# Side-chain recognition between a minibinder and a MIP18 family-like protein

The target was a MIP18 family-like domain-containing protein from Sulfolobaceae, and its sequence here may represent a single domain.

Target sequence: MGEDLDLIEALSHVIEPESGVPAVKLGLLRIERSEKLRIIYTPPSPFVPPILVIKVAMDIARRIQGAEVIVERYFLGKEINERIKRLGNNGSI

Starting minibinder, 67 residues: GPRPYRRFLRRNPDFEPDSESLLKVLFIDEDDDPYYDPELVEELSDQDREYVESGIEQYERYRRRNQ

In silico complex, binder last:
């Protein structure tokens, strides 16, 4: 409960670049706790240009250390998720 | 202001994005910021290039407002 409020506050700085509004306020982010913390991003439409989608995903990764970032309901989601996973596995945050 | 990629989609109702072509031109730099290689973008089909350029315009507008 309190941990989710801390995460939501940190995530409030992640701006959706089409609208300029925090992604949290738009309901575009979901927090999942399983084996590890996952932050799920659903872009506001399935054809948002991928440069904007990657920008949001990387902003989440920078702000929430240790979290896995997953893009959902997006036509390039699989490919973007694979690329983000490689960066986390091979690079330092 | 107008949303450049939505204008593109309106003007191109038959657009079917090719994920392989679009991802080949998109990179992530050392600061985890996405960017396009301009030489590779020039090699895209006219329609794919217009889609990519509409996204670049949207991204640049965001950067000016929030950075």
């Amino acid at each position: 409960m309190g941990e989710d409020l801390d995460l939501i506050e940190a995530l409030s700085h992640v701006i959706e670049p089409e609208s300029g509004v925090p992604a949290v306020k738009l309901g575009l982010l979901r927090i999942e706790r399983s084996e590890k913390l996952r932050i799920i991003y659903t872009p506001p439409s399935p054809f948002v240009p991928p440069i904007l989608v990657i920008k949001v995903a990387m902003d989440i990764a920078r702000r929430i250390q240790g979290a896995e970032v997953i893009v959902e309901r997006y036509f390039l989601g699989k490919e973007i998720n694979e690329r983000i996973k490689r960066l986390g596995n091979n690079g330092s945050i | 202001g107008p949303r450049p990629y939505r204008r593109f989609l309106r003007r191109n109702p038959d657009f079917e994005p090719d994920s392989e072509s679009l991802l080949k031109v998109l990179f992530i730099d050392e600061d985890d910021d996405p960017y396009y290689d301009p030489e590779l973008v020039e090699e895209l089909s006219d329609q794919d290039r217009e889609y990519v350029e509409s996204g670049i315009e949207q991204y640049e507008r965001y950067r000016r407002r929030n950075q």

The target's site centred on a hydrophobic stretch running from a loop (Phe47, Val48, Pro49) into a helix (Pro50, Ile51, Leu52, Ile54). Around it lay a loop bearing Ile15, Pro17 and Glu18, the basic residues Lys55, Arg62 and Arg83, and further nonpolar surface at Phe75 and Leu76.

Each step compared one mutation with the baseline, the best design up to that point. All structures and binding changes were computed predictions, not measurements.

## 1. Gly55→Ala

With Gly55→Ala, the binder was predicted to hold more loosely than the starting design. Gly55, in the binder's fourth helix, had only grazed target Pro49, Ile51 and Leu52, whereas alanine pressed against Pro49. The added methyl group probably crowded a close approach between the chains.

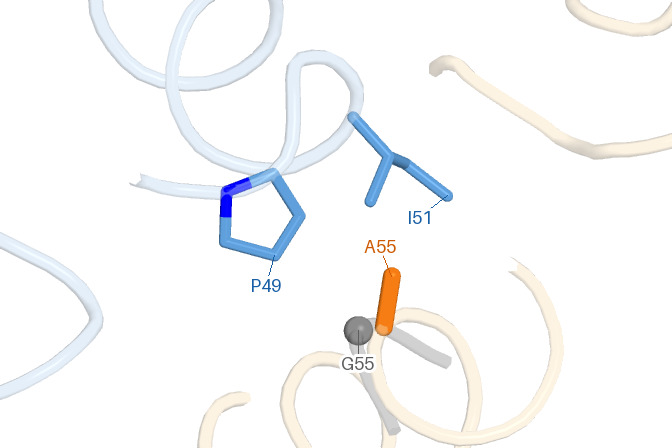
Gly55→Ala beside target Pro49 and Ile51, with the old residue in gray, the new in orange and the target's residues in blue. Dashes in these pictures mark polar contacts in a single prediction; some don't hold up in repeat predictions, and the text doesn't count them.

## 2. Tyr5→Asp

Once the binder acquired Tyr5→Asp, the complex was expected to be less stable. This first-helix tyrosine had hydrogen-bonded to target Glu18 and rested against Glu18, Val48 and Pro49. Aspartate hardly reached the target, and binder Arg6 lost its salt bridge to Glu18. Removing the ring and adding negative charge near a glutamate may both have contributed.

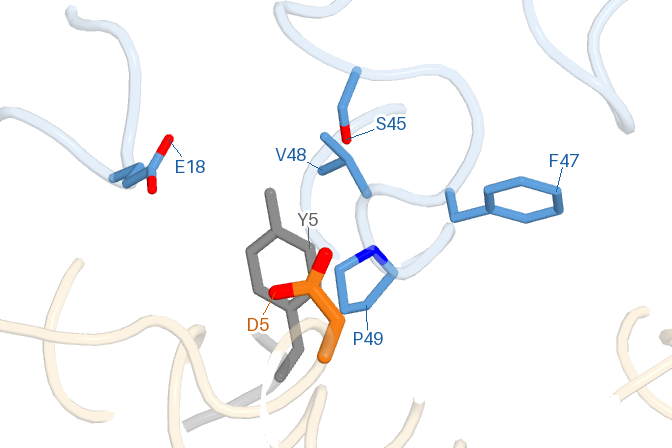
Tyr5→Asp with target Glu18, Ser45, Phe47, Val48 and Pro49.

## 3. Tyr59→Val

For the Tyr59→Val variant, the modelled interface bound worse. Both residues reached from the fourth helix to target Ile51, Leu52 and Lys55, so no lost partner explained the result. The smaller valine may have covered that surface less fully.

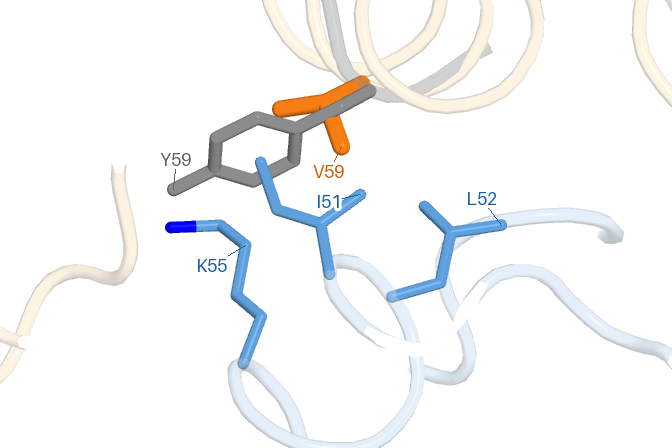
Tyr59→Val with target Ile51, Leu52 and Lys55.

## 4. Arg3→Ser

Against the baseline, Arg3→Ser was computed to be better, and it was carried forward. Arginine, in the binder's opening loop, had formed a salt bridge with target Glu18; serine stayed against that residue and hydrogen-bonded to it.

Binder Tyr5 exchanged its Glu18 contacts for a hydrogen bond to the backbone of target Phe47. Binder Gln58 gained one to the backbone of target Pro17, and binder Ser19 met target Phe75. The shorter side chain plausibly let the wider interface settle, outweighing the lost charge pair.

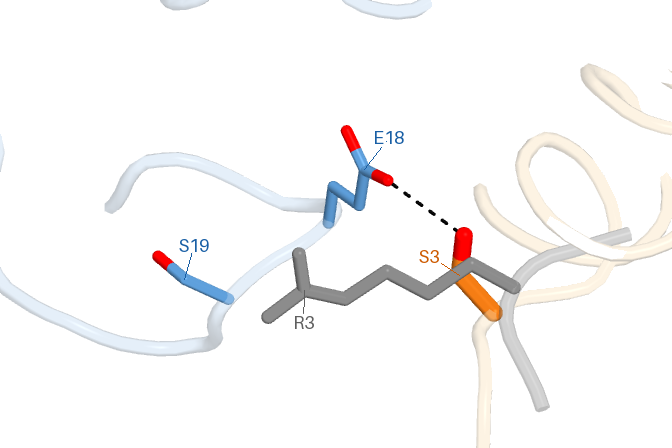
Arg3→Ser with the target's Glu18 and Ser19.

## 5. Arg6→Val

According to the model, Arg6→Val probably left affinity unchanged, and it was not kept. The first-helix arginine had lain against target Glu18 in a salt bridge, while valine merely brushed it. The bridge seemed to add little, as often happens when water competes for surface charges.

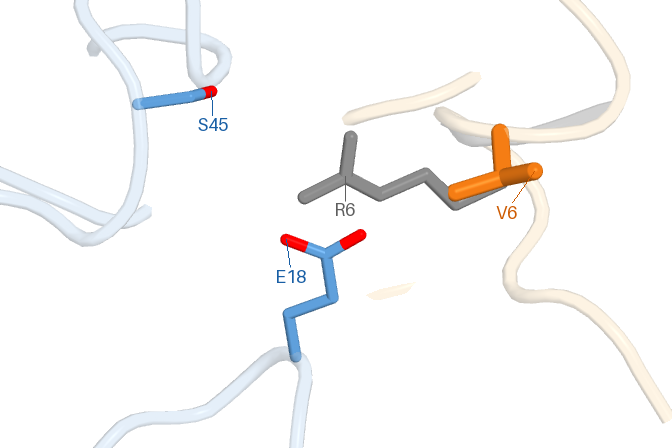
Arg6→Val with target Glu18 and Ser45.

## 6. Gly55→Ala with Ser3 present

The Gly55→Ala binder was predicted to be far looser than the Ser3 baseline. Alanine again bore on target Pro49, which glycine had only skimmed. Binder Tyr62 gained contact with target Lys55, and binder Arg65 bonded to the backbone of target Pro17. However, binder Ser19 left target Phe75, and binder Tyr51 lost its hydrogen bond to the backbone of target Val48. A methyl group was apparently enough to disturb how the helix sat.

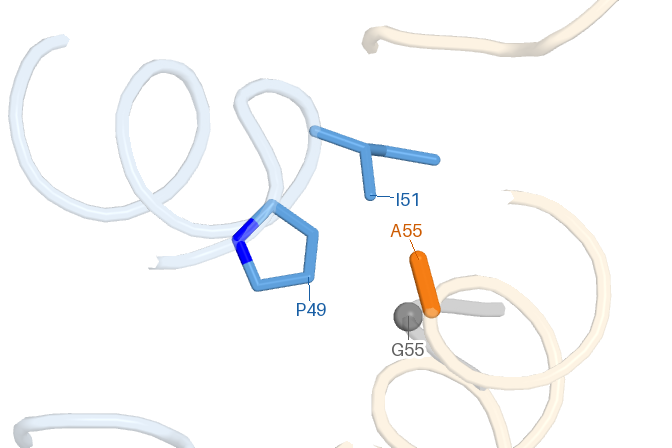
Gly55→Ala with target Pro49 and Ile51.

## 7. Gly55→Tyr

Given Gly55→Tyr, the complex was expected to be far less stable. The ring met target Pro49 and Pro50, and the binder shifted. Its Ile28 gained contact with target Met58 and Arg83, and its Glu30 made a backbone hydrogen bond with target Arg62. Meanwhile binder Ser3 left target Glu18, and binder Tyr5 lost its bond to target Phe47. Together with alanine, this suggested that position 55 had no room for a side chain.

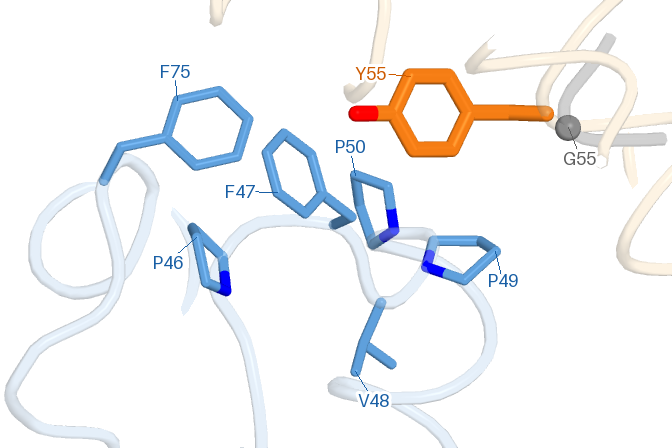
Gly55→Tyr near target Pro46 through Pro50 and Phe75, with the old binder laid onto the new pose.

## 8. Arg6→His

Compared with the baseline, Arg6→His was computed to be equivalent, so arginine stayed. Histidine replaced the salt bridge to target Glu18 with a hydrogen bond, and binder Tyr62 gained contact with target Lys55. Like valine, it implied that this position did not need a positive charge.

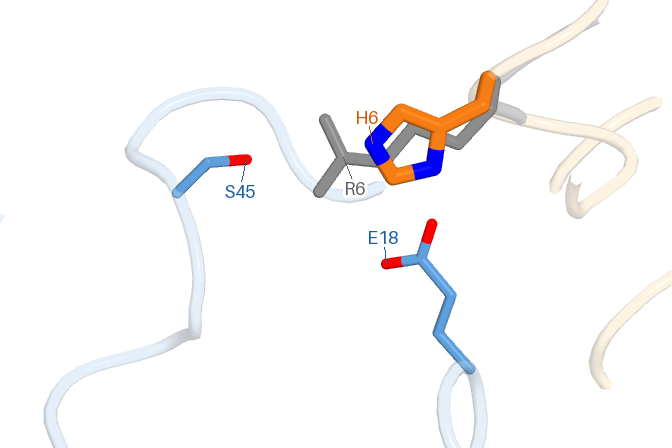
Arg6→His with target Glu18 and Ser45.

## 9. Tyr51→Trp

For the Tyr51→Trp variant, predicted binding was much worse. The fourth-helix tyrosine had hydrogen-bonded to the backbone of target Phe47 and Val48 while lying against Pro49 and Pro50. Tryptophan added nonpolar contact with target Val48 and Phe75 but lost the Val48 hydrogen bond. Binder Leu22 also left Phe75, although binder Tyr5 gained a bond to target Ser45. The larger ring seemingly could not replace a well-placed hydroxyl.

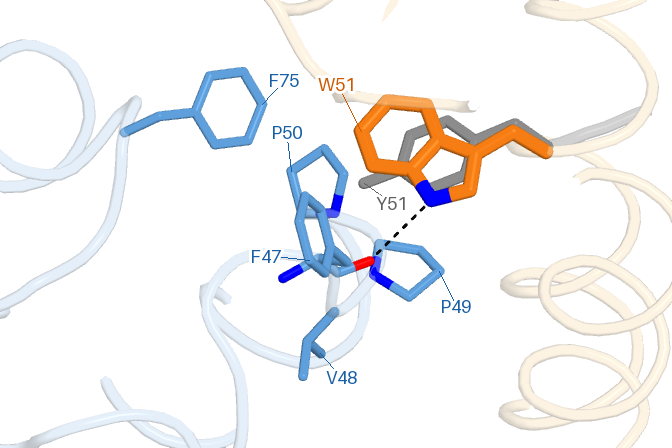
Tyr51→Trp with target Phe47, Val48, Pro49, Pro50 and Phe75.

## 10. Ser3→Asn

In the model, Ser3→Asn probably lowered affinity. Both residues touched target Glu18 and hydrogen-bonded to it, leaving the difference unexplained by contacts. Serine's advantage over both asparagine and arginine pointed to small size.

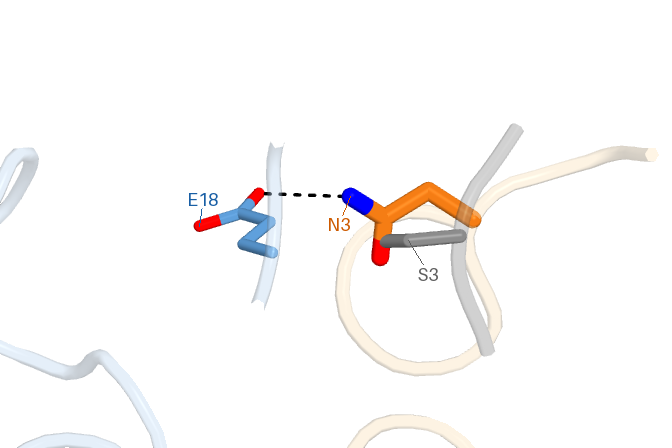
Ser3→Asn with target Glu18.

## 11. Tyr36→Glu

With Tyr36→Glu, the binder was predicted to hold far more loosely than the baseline. Tyrosine, on the second strand, had covered target Ile51. The variant could not be placed reliably, so its contacts were unknown, but a carboxylate would be a poor partner for that hydrocarbon side chain.

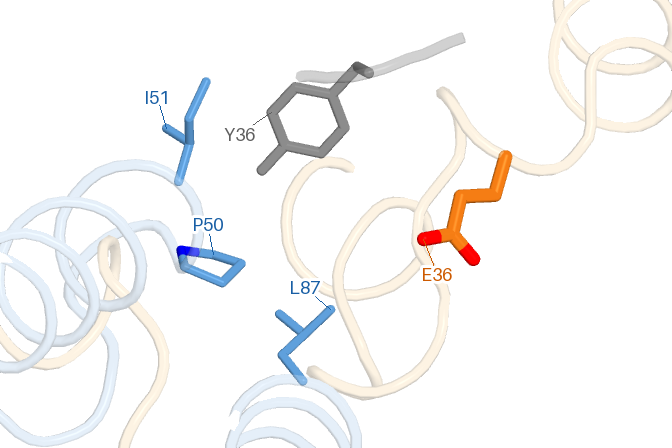
Tyr36→Glu near target Pro50, Ile51 and Leu87, with the variant laid onto the earlier design's pose.

## 12. Tyr62→Lys

After Tyr62→Lys, the complex was expected to be less stable. The fourth-helix tyrosine had spanned target Ile15 and Pro17, whereas lysine retained only Pro17. Binder Pro34 also lost contact with target Lys55. A broad ring probably suited this nonpolar patch better than a flexible, charged chain.

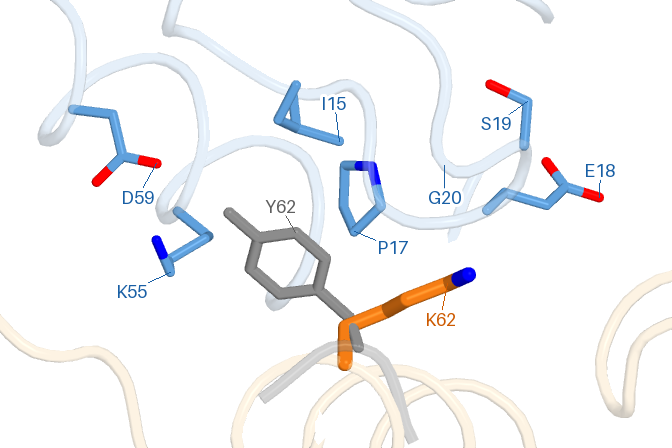
Tyr62→Lys with target residues including Ile15, Pro17, Lys55 and Asp59.

## 13. Gln58→His

For the Gln58→His variant, the modelled interface bound far worse. At this fourth-helix position, histidine preserved glutamine's hydrogen bond to the backbone of target Pro17 and its contacts with Glu18 and Leu52, but no longer nestled against Pro17. Binder Ser3 lost its hold on Glu18, which binder Tyr5 now touched, and binder Ser19 left target Leu76. The rigid ring may have upset the arrangement around Glu18.

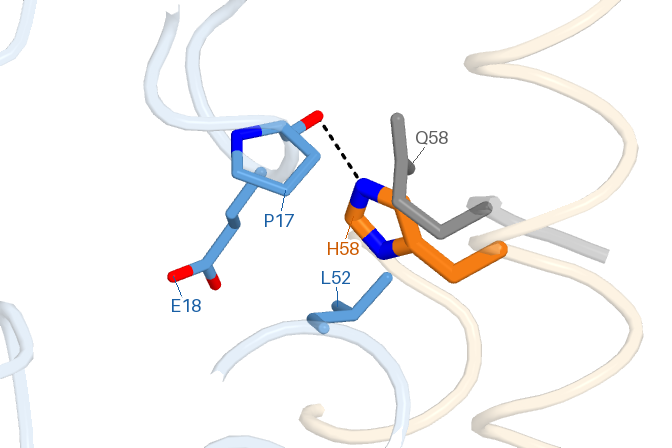
Gln58→His with target Pro17, Glu18 and Leu52.

## 14. Phe27→Tyr

Set against the baseline, Phe27→Tyr was computed to be about equal and was not adopted. Either ring, on the first strand, made only glancing contact with target Arg83, so the added hydroxyl presumably had little to engage.

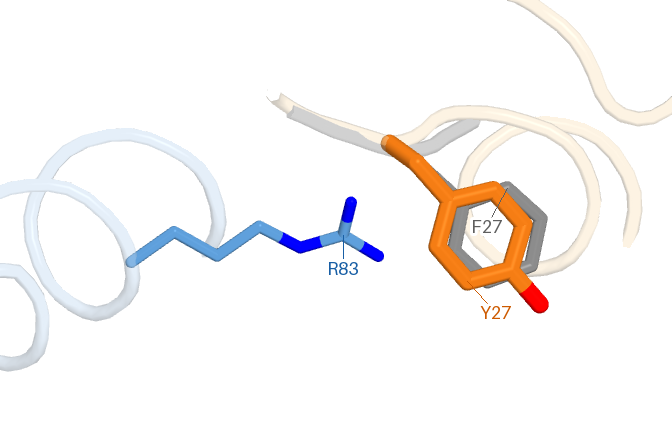
Phe27→Tyr with target Arg83.

## 15. Asp32→Gly

The model indicated that Asp32→Gly probably raised affinity, and the variant became the baseline. This second-strand position gave up contact with target Met58 but kept its backbone hydrogen bond with target Arg62. Binder Ile28 gained contact with target Arg83, and binder Tyr62 with target Lys55. Conversely, binder Ser19 left target Phe75 and Leu76, and binder Pro34 left Lys55. These mixed changes offered no clear explanation, though glycine's backbone freedom may have eased the fit beside Arg62.

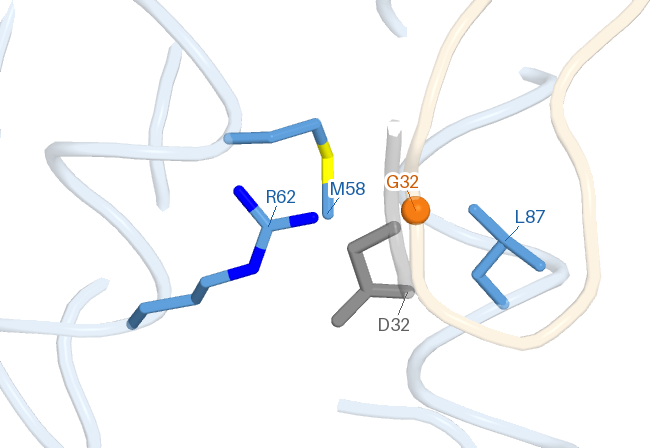
Asp32→Gly with target Met58, Arg62 and Leu87.

## 16. Ile56→Leu

The Ile56→Leu binder was predicted to be on par with the baseline, which was retained. Both isomers, in the fourth helix, scarcely reached target Ile51, which probably made their branching unimportant.

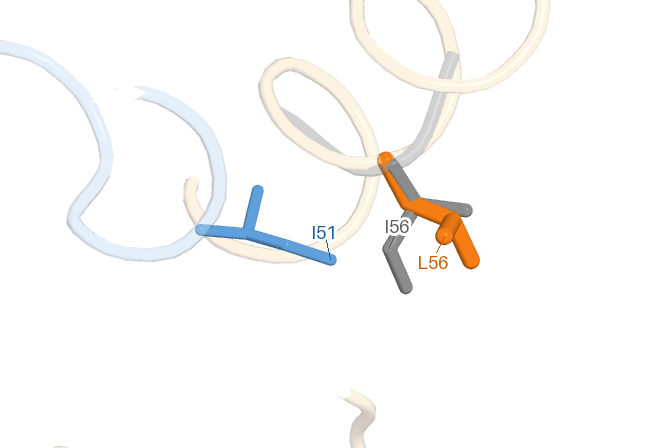
Ile56→Leu with target Ile51.

## The final design and the target's preferences

The best design combined Arg3→Ser and Asp32→Gly, and was predicted to bind far better than the start.

Final sequence: GPSPYRRFLRRNPDFEPDSESLLKVLFIDEDGDPYYDPELVEELSDQDREYVESGIEQYERYRRRNQ

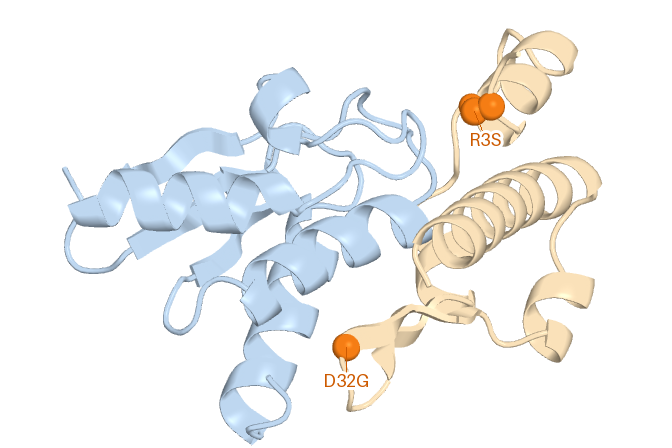
The final complex, with the target in pale blue, the binder in pale orange and the changed residues Ser3 and Gly32 as orange spheres.

The predictions favored tyrosines over the target's hydrophobic centre. Binder Tyr5 and Tyr51 covered the stretch from target Phe47 to Pro50 while bonding to its backbone, and binder Tyr36 and Tyr59 met target Ile51. Alongside, binder Tyr62 and Gln58 engaged the target's Pro17 loop. Every replacement tried at these positions weakened predicted binding. Binder Pro17, Leu22, Leu23, Leu26, Ile28 and Pro34 supplied further nonpolar contact, and Asp33 paired with target Arg62, but none was tested.

Elsewhere on the binder, the predictions favored small residues: serine at position 3, and glycine at 32 and 55. Positions 6, 27 and 56 tolerated the mutations tried. The computed results argued against adding bulk at 55, exchanging interface tyrosines for charged or smaller residues, and placing larger or stiffer groups where Tyr51 and Gln58 hydrogen-bonded to the target's backbone.